Engineer: A glutamate sits in a helix just ahead of a short strand in our target, flagellar protein FlbD from unclassified Candidatus Riflebacteria.

The target sequence is: MIKLARINGNPFYLNAELIEQIESSPDTVITLHTGKTVMVANSIQQVIHKIVCYKRRIHTHRIRRKKASGTVA

The starting nanobody, numbered sequentially along its chain, is: QVQLVESGGGLVQAGGSLRLSCGASGTGVSILRGGWYRQASGKQRELVASIDSYGRTEYADSVKGRFTISRDNAKNTVYLQMNSLKPEDTAVYYCKAVLINEYTLRGYWGQGTQVTVSS

Structure prediction before any mutation:
Amino acid sequence: MIKLARINGNPFYLNAELIEQIESSPDTVITLHTGKTVMVANSIQQVIHKIVCYKRRIHTHRIRRKKASGTVA
Amino acid sequence: QVQLVESGGGLVQAGGSLRLSCGASGTGVSILRGGWYRQASGKQRELVASIDSYGRTEYADSVKGRFTISRDNAKNTVYLQMNSLKPEDTAVYYCKAVLINEYTLRGYWGQGTQVTVSS
């Protein structure tokens, strides 16, 4: 989950795995795999940074889980 | 330019194996998540296998135990290993991947590669 802000500034959480596209026109518009769109106050760079940080945390967790259990995630 | 290039399709006898490859190209782009879809003649496109940002995989019931999706981040490539192929697996196989770079995140489709399984 990543924390984003709606255009009105209200916070919400979004599962980054659902994101299919991000573009600026001029506001940041996130398109989900369902075709639904969400307009956010965050810049594209902010959204991408949050996704990269989210992926980094998951990668670290997967490495520890693999070492402890010997399963492939 | 960002693009997905599929390879590895072809004609194979039932019981045989093929490995499909889907390479992502473009400056600074990487695969966030990927998947393989197929469309048999006269049918709707269906999900075959997917791999997410966590490395978690999903498979259509019809291919479980026979197909394996994997990825190689160093080569920016997603693979589909198809074993124990059946005539029912005959279809055009499409790669789909969500690609990310400094300023963009977008889903792309490959052009498709024909897989034909003869009895």

Analyst: That glutamate is target Glu17, which meets the binder's Arg33 in CDR1 and Ser53 and Tyr54 in CDR2. CDR3 pairs its backbone with the target strand at Glu20 and Ile22 and reaches the helix carrying Gln45 and Ile48. All structures and binding outcomes here are computed, and none has been tested experimentally.

Engineer: The first trial makes I31H and V98Y. Binder Ile31 grazes target Lys55, and Val98 rests against target Glu20. Is binding up, down or flat?

Analyst: Down, by prediction. No reliable pose emerges. Tyrosine may crowd the strand, but the two changes cannot be separated.

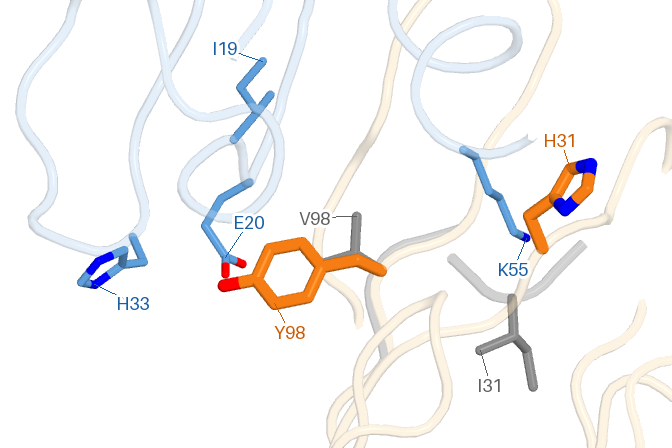
V98Y and I31H laid onto the earlier pose, with old side chains gray, new ones orange, and target Ile19, Glu20, His33 and Lys55 blue. Throughout, dashed lines are the polar contacts of just the one model drawn; the description keeps to bonds found in a majority of the models.

Engineer: E102K reverses a CDR3 charge that lightly brushes target Ile48. Is it predicted to improve on the starting design?

Analyst: No, they are roughly equal. Lysine makes the same faint contact, suggesting charge matters little here. The change is not kept.

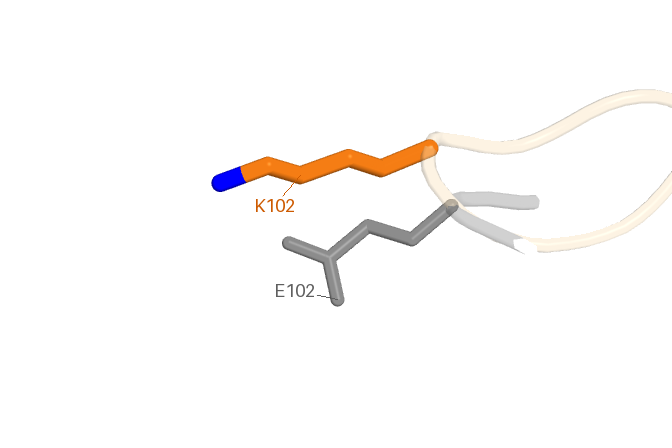
E102K, with no target residue close enough to draw.

Engineer: Binder Asn101 also skims target Ile48. Is N101G a good or bad idea for binding?

Analyst: A good idea: predicted affinity rises, making this the best design so far. Glycine still only skims Ile48, so the contacts don't explain it. Its backbone freedom may let CDR3 turn more comfortably.

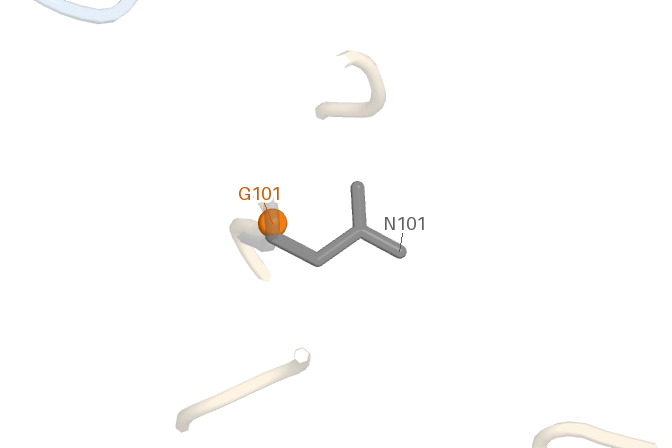
N101G, with no target residue near enough to show.

Engineer: In that design, binder Val98 lightly touches target Ile19 and Glu20. What verdict would you give V98M?

Analyst: Strongly unfavourable; predicted binding falls sharply, with no dependable pose. Both variants with a larger residue here fare worse, which suggests limited room beside the strand. Valine stays.

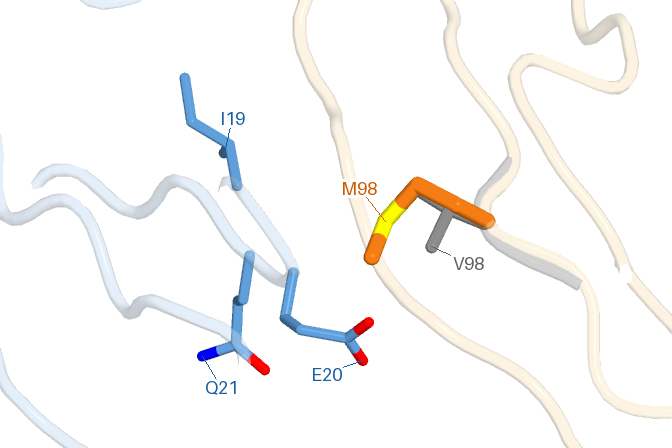
V98M laid onto the earlier pose, beside target Ile19, Glu20 and Gln21.

Engineer: Binder Ile100 lies against target Ile48 and Ile51, Tyr103 lies against Gln45, and Glu102 grazes Gln45 and Ile48. Does combining I100L, E102V and Y103W hurt or help?

Analyst: It hurts predicted binding and is dropped. The binder's placement becomes uncertain. The new shapes may fit the helix poorly, though no single change can be blamed.

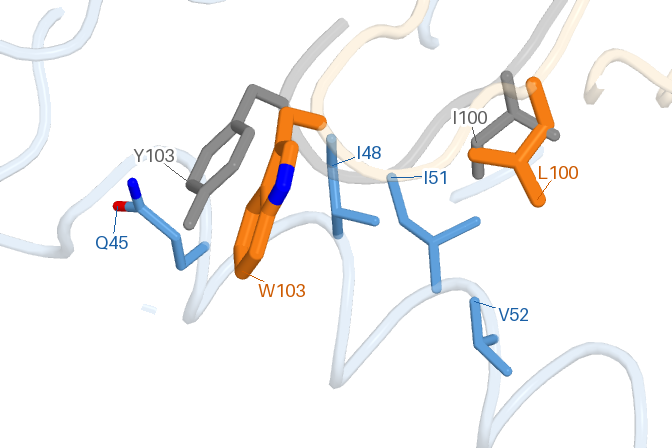
I100L and Y103W beside target Gln45, Ile48, Ile51 and Val52.

Engineer: Binder Thr104 just reaches target Ile48. How does T104S affect the bound state?

Analyst: The modelled bound state is essentially unaltered. Serine keeps the marginal contact, so threonine's methyl group probably contributes little. Threonine is retained.

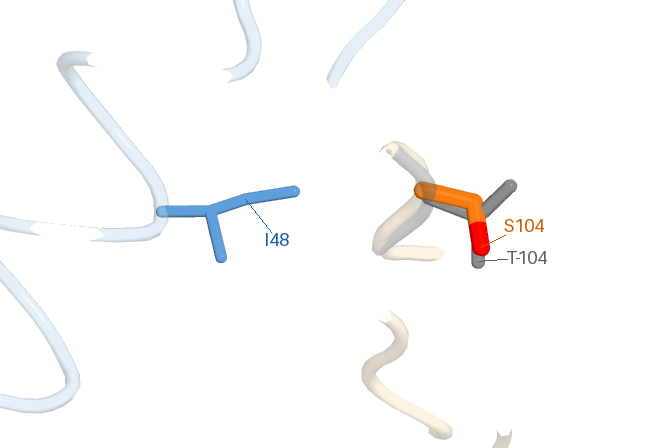
T104S beside target Ile48.

Engineer: Binder Arg106 makes light contact with target Glu20 and Gln21. Is binding up, down or flat after R106P?

Analyst: Far down in the prediction, with no trustworthy pose, so arginine stays. Its neighbours, Leu105 and Gly107, form backbone hydrogen bonds with the target strand. Proline's ring restricts the backbone and probably distorts that pairing.

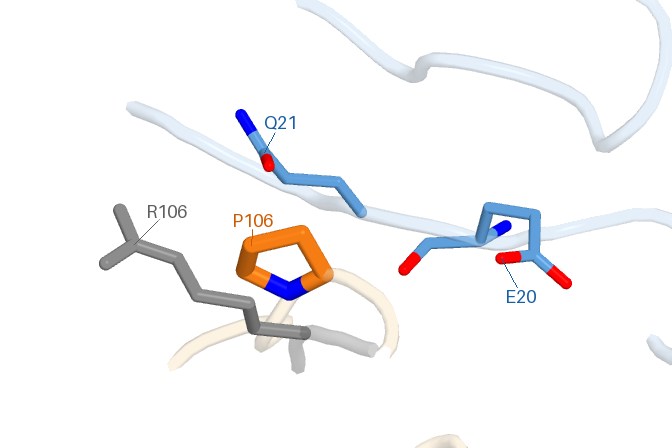
R106P laid onto the earlier pose, beside target Glu20 and Gln21.

Engineer: In CDR2, Arg56 brushes target Glu17, while Glu58 has no consistent target contact. Is R56N with E58N predicted to improve on the best design so far?

Analyst: Yes, an improvement, and both carry forward. Neither asparagine holds a steady contact in this model, but binder Leu32 now meets target Lys55, and binder Arg106 hydrogen-bonds to target Gln21. The benefit may be indirect, through a small shift in how the binder sits.

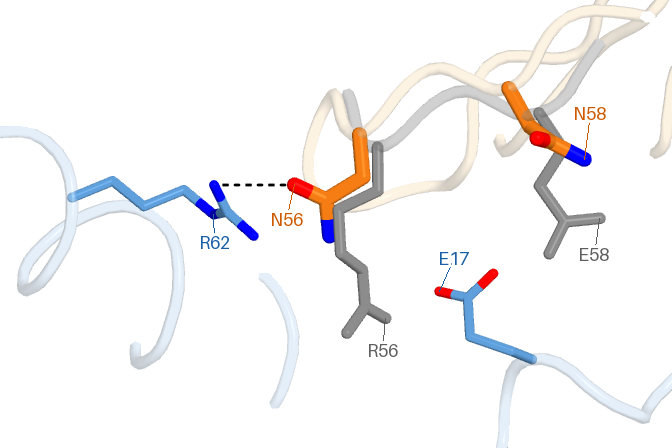
R56N and E58N with target Glu17 and Arg62.

Engineer: Back to binder Thr104, at the edge of target Ile48. Is T104M a good or bad idea?

Analyst: Good; computed affinity rises, and methionine is kept. It lightly touches target Ile44 as well as Ile48, while binder Leu105 loses its packing against target Glu20. A longer nonpolar side chain may reach hydrophobic surface that serine and threonine cannot, though these contacts are slight.

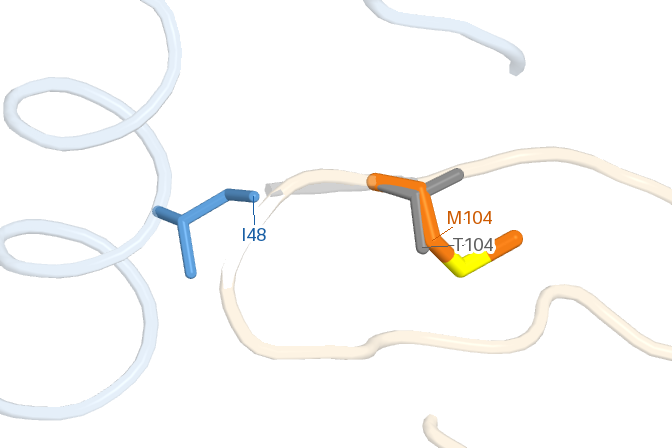
T104M beside target Ile48.

Engineer: Binder Gly34 has no lasting target contact, Glu102 skims target Gln45 and Ile48, and Gly107 shares a backbone hydrogen bond with target Glu20. What is the verdict on G34A, E102K and G107A together?

Analyst: Favourable; predicted binding goes up, and all three carry forward. Ala107 keeps the bond and adds packing against Glu20, which binder Leu105 also regains. Ala34 still lacks a steady contact, and Lys102 remains peripheral. The alanine at 107 may fill a small gap, but this trial doesn't isolate it.

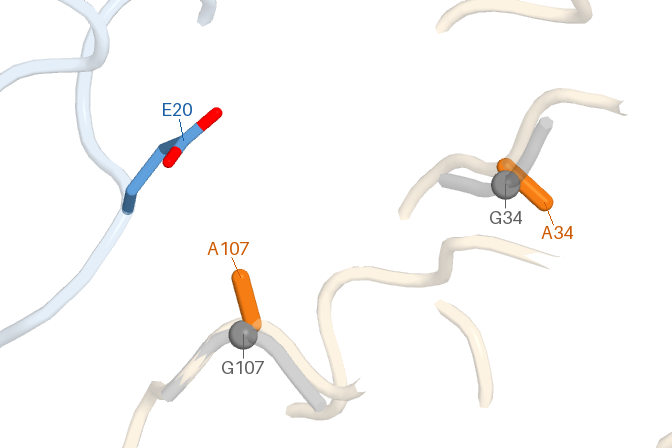
G107A and G34A with target Glu20.

Engineer: Binder Tyr103 leans on target Gln45. Say whether Y103M hurts or helps.

Analyst: Neither, by prediction, so tyrosine stays. Methionine covers target Ile44 and Gln45, suggesting a ring is not essential. Elsewhere, the variant loses a hydrogen bond that binder Asn56 makes to target Arg62 in the best design so far.

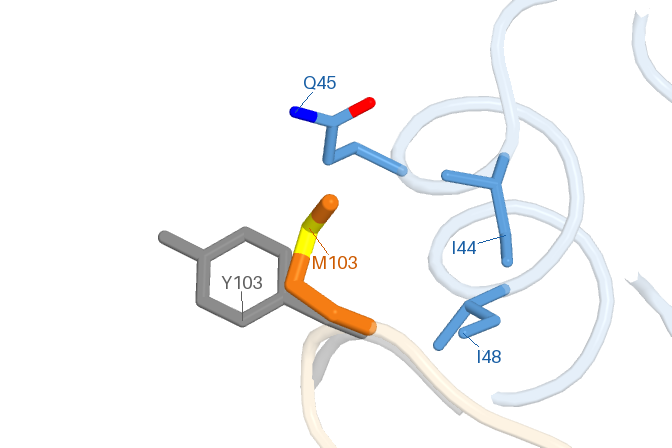
Y103M beside target Ile44, Gln45 and Ile48.

Engineer: Binder Leu105 nestles against target Ile19, Glu20 and Ile22, pairing backbones with Ile22. How would you characterise the impact of L105P on the bound state?

Analyst: It is predicted to be greatly destabilised, with no reliable placement. Proline lacks a backbone amide hydrogen and leucine's reach, so it probably spoils both strand pairing and packing. Leucine stays.

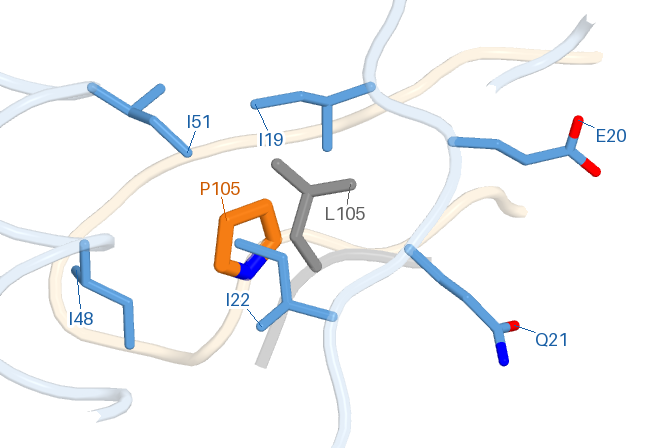
L105P among target Ile19, Glu20, Gln21, Ile22, Ile48 and Ile51.

Engineer: Next come R33K, Y54L and Y103F. Binder Arg33 forms a salt bridge with target Glu17 and hydrogen-bonds to the backbone of Ala16, Glu17 and Ile19. Binder Tyr54 lies against target Glu17, Tyr54, Lys55 and Ile58, its backbone bonding to Arg62. Binder Tyr103 meets target Gln45. Up, down or flat?

Analyst: Predicted binding is down, and the set is dropped. Lys33 retains only the bond to Glu17's backbone, Leu54 touches only target Tyr54 and Ile58, and Phe103 still meets Gln45. Lysine cannot reproduce arginine's spread of hydrogen bond donors, and leucine covers less surface than tyrosine. Either loss could outweigh the packing gained elsewhere.

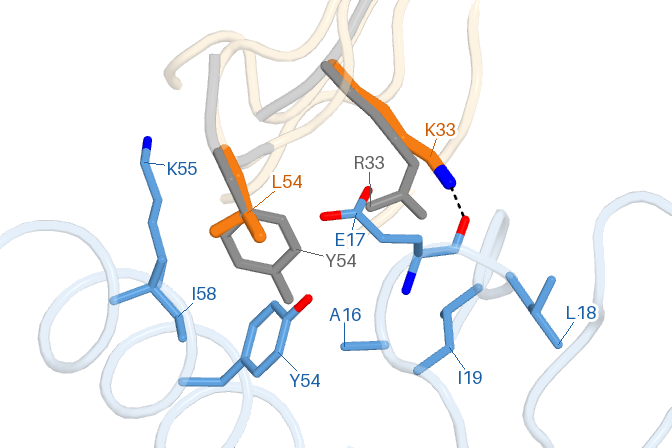
Y54L and R33K with target Ala16, Glu17, Leu18, Ile19, Tyr54, Lys55 and Ile58.

Engineer: Binder Tyr103 rests on target Gln45, and Ala107 sits against target Glu20, bonded backbone to backbone. Is Y103Q with A107H a predicted improvement?

Analyst: No, a large step backward, so neither is kept. The pose is unresolved. Histidine may be too bulky where glycine and alanine fit, although the polar glutamine could also contribute.

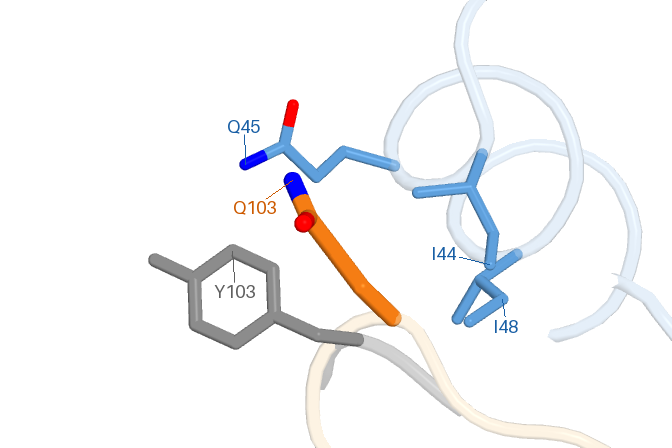
Y103Q laid onto the earlier pose, beside target Ile44, Gln45 and Ile48.

Engineer: Gly55 in CDR2 grazes target Arg62. Is G55L a good or bad idea?

Analyst: Bad; expected binding drops, and glycine stays. Leucine finds no stable contact, and binder Asn56 loses its bond to Arg62. That bond also disappears with Y103M at no net cost, so the cause may instead be a turn that prefers glycine's flexibility.

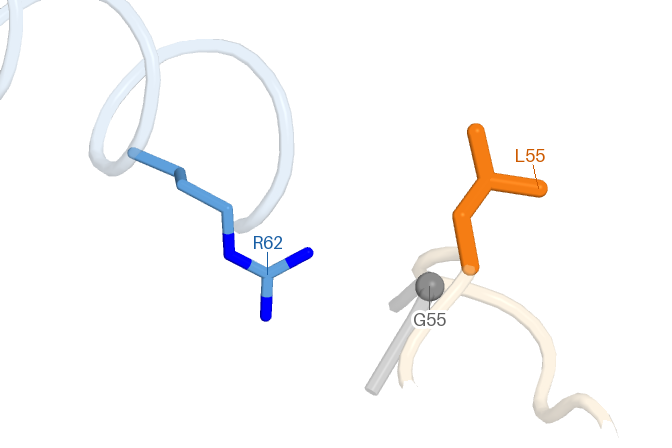
G55L near target Arg62.

Engineer: Binder Lys102 only brushes target Gln45 and Ile48. What verdict would you give K102S?

Analyst: Neutral; predicted binding is flat, and lysine remains. Serine brushes the same residues. Negative, positive and small polar side chains fare alike here, probably because they face mostly solvent.

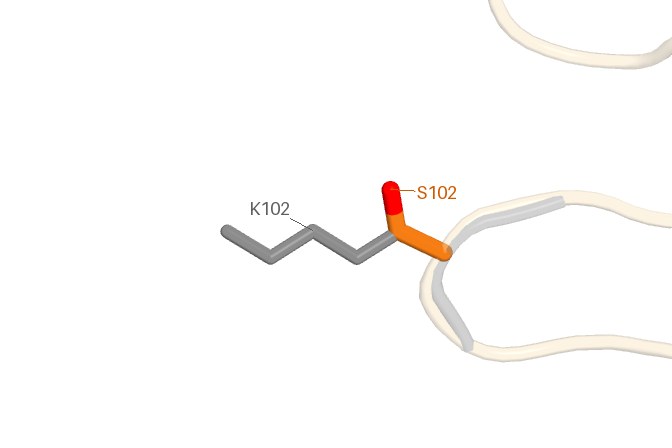
K102S, with no target residue close enough to appear.

Engineer: Binder Ser53 hydrogen-bonds to target Glu17 through both side chain and backbone, and Gly55 skims target Arg62. Binder Leu105 contacts target Ile19, Glu20 and Ile22. Do S53L, G55F and L105V together hurt or help?

Analyst: They hurt predicted binding badly and are discarded. Leu53 keeps only the backbone bond while pressing against target Glu17, Tyr54 and Lys55, and Phe55 meets Arg62. Val105 keeps its backbone pairing but packs only against Ile22. Binder Arg33 loses its salt bridge and its bond to target Ala16, and Asn56 loses its bond to Arg62. Added nonpolar contact apparently cannot replace what is lost, though each change's share is unknown.

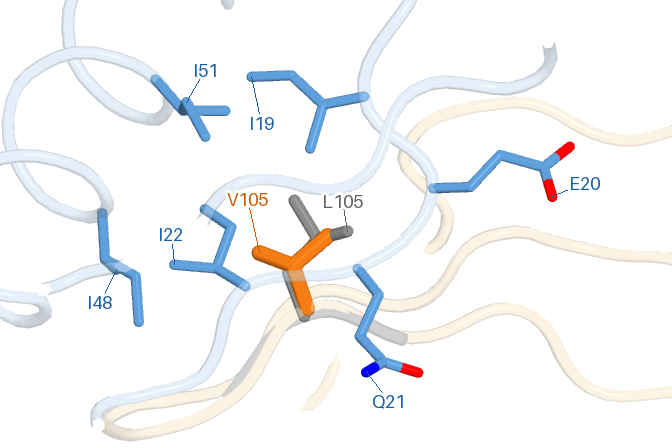
L105V among target Ile19, Glu20, Gln21, Ile22, Ile48 and Ile51.

Engineer: Which design is best overall?

Analyst: The one carrying G34A, R56N, E58N, N101G, E102K, T104M and G107A. It is predicted to bind far better than the start, with a confidently modelled interface.

Its sequence is: QVQLVESGGGLVQAGGSLRLSCGASGTGVSILRAGWYRQASGKQRELVASIDSYGNTNYADSVKGRFTISRDNAKNTVYLQMNSLKPEDTAVYYCKAVLIGKYMLRAYWGQGTQVTVSS

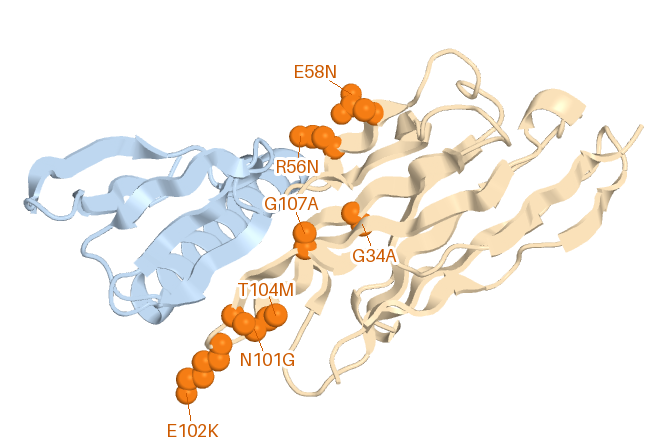
The final complex, with the target pale blue, the binder pale orange and side chains that differ from the start as orange spheres.

Engineer: What does this target want from a binder?

Analyst: The predictions favour a polar network around target Glu17, with arginine at binder position 33, a small hydrogen-bonding residue at 53 and a broad aromatic at 54, though these were changed only in combinations. Along the target strand, they favour backbone pairing through binder Leu105 and a small residue at 107, with compact Val98 nearby and Lys96 forming a salt bridge to target Glu20.

Toward the target's Ile44, Gln45 and Ile48, they favour binder Ile100, flexible Gly101, tyrosine or methionine at 103, and a long nonpolar side chain at 104. Position 102 tolerates either charge. They argue against proline at 105 or 106, added bulk at 55 or 98 and possibly 107, and trading the hydrogen bonds around Glu17 for nonpolar contact.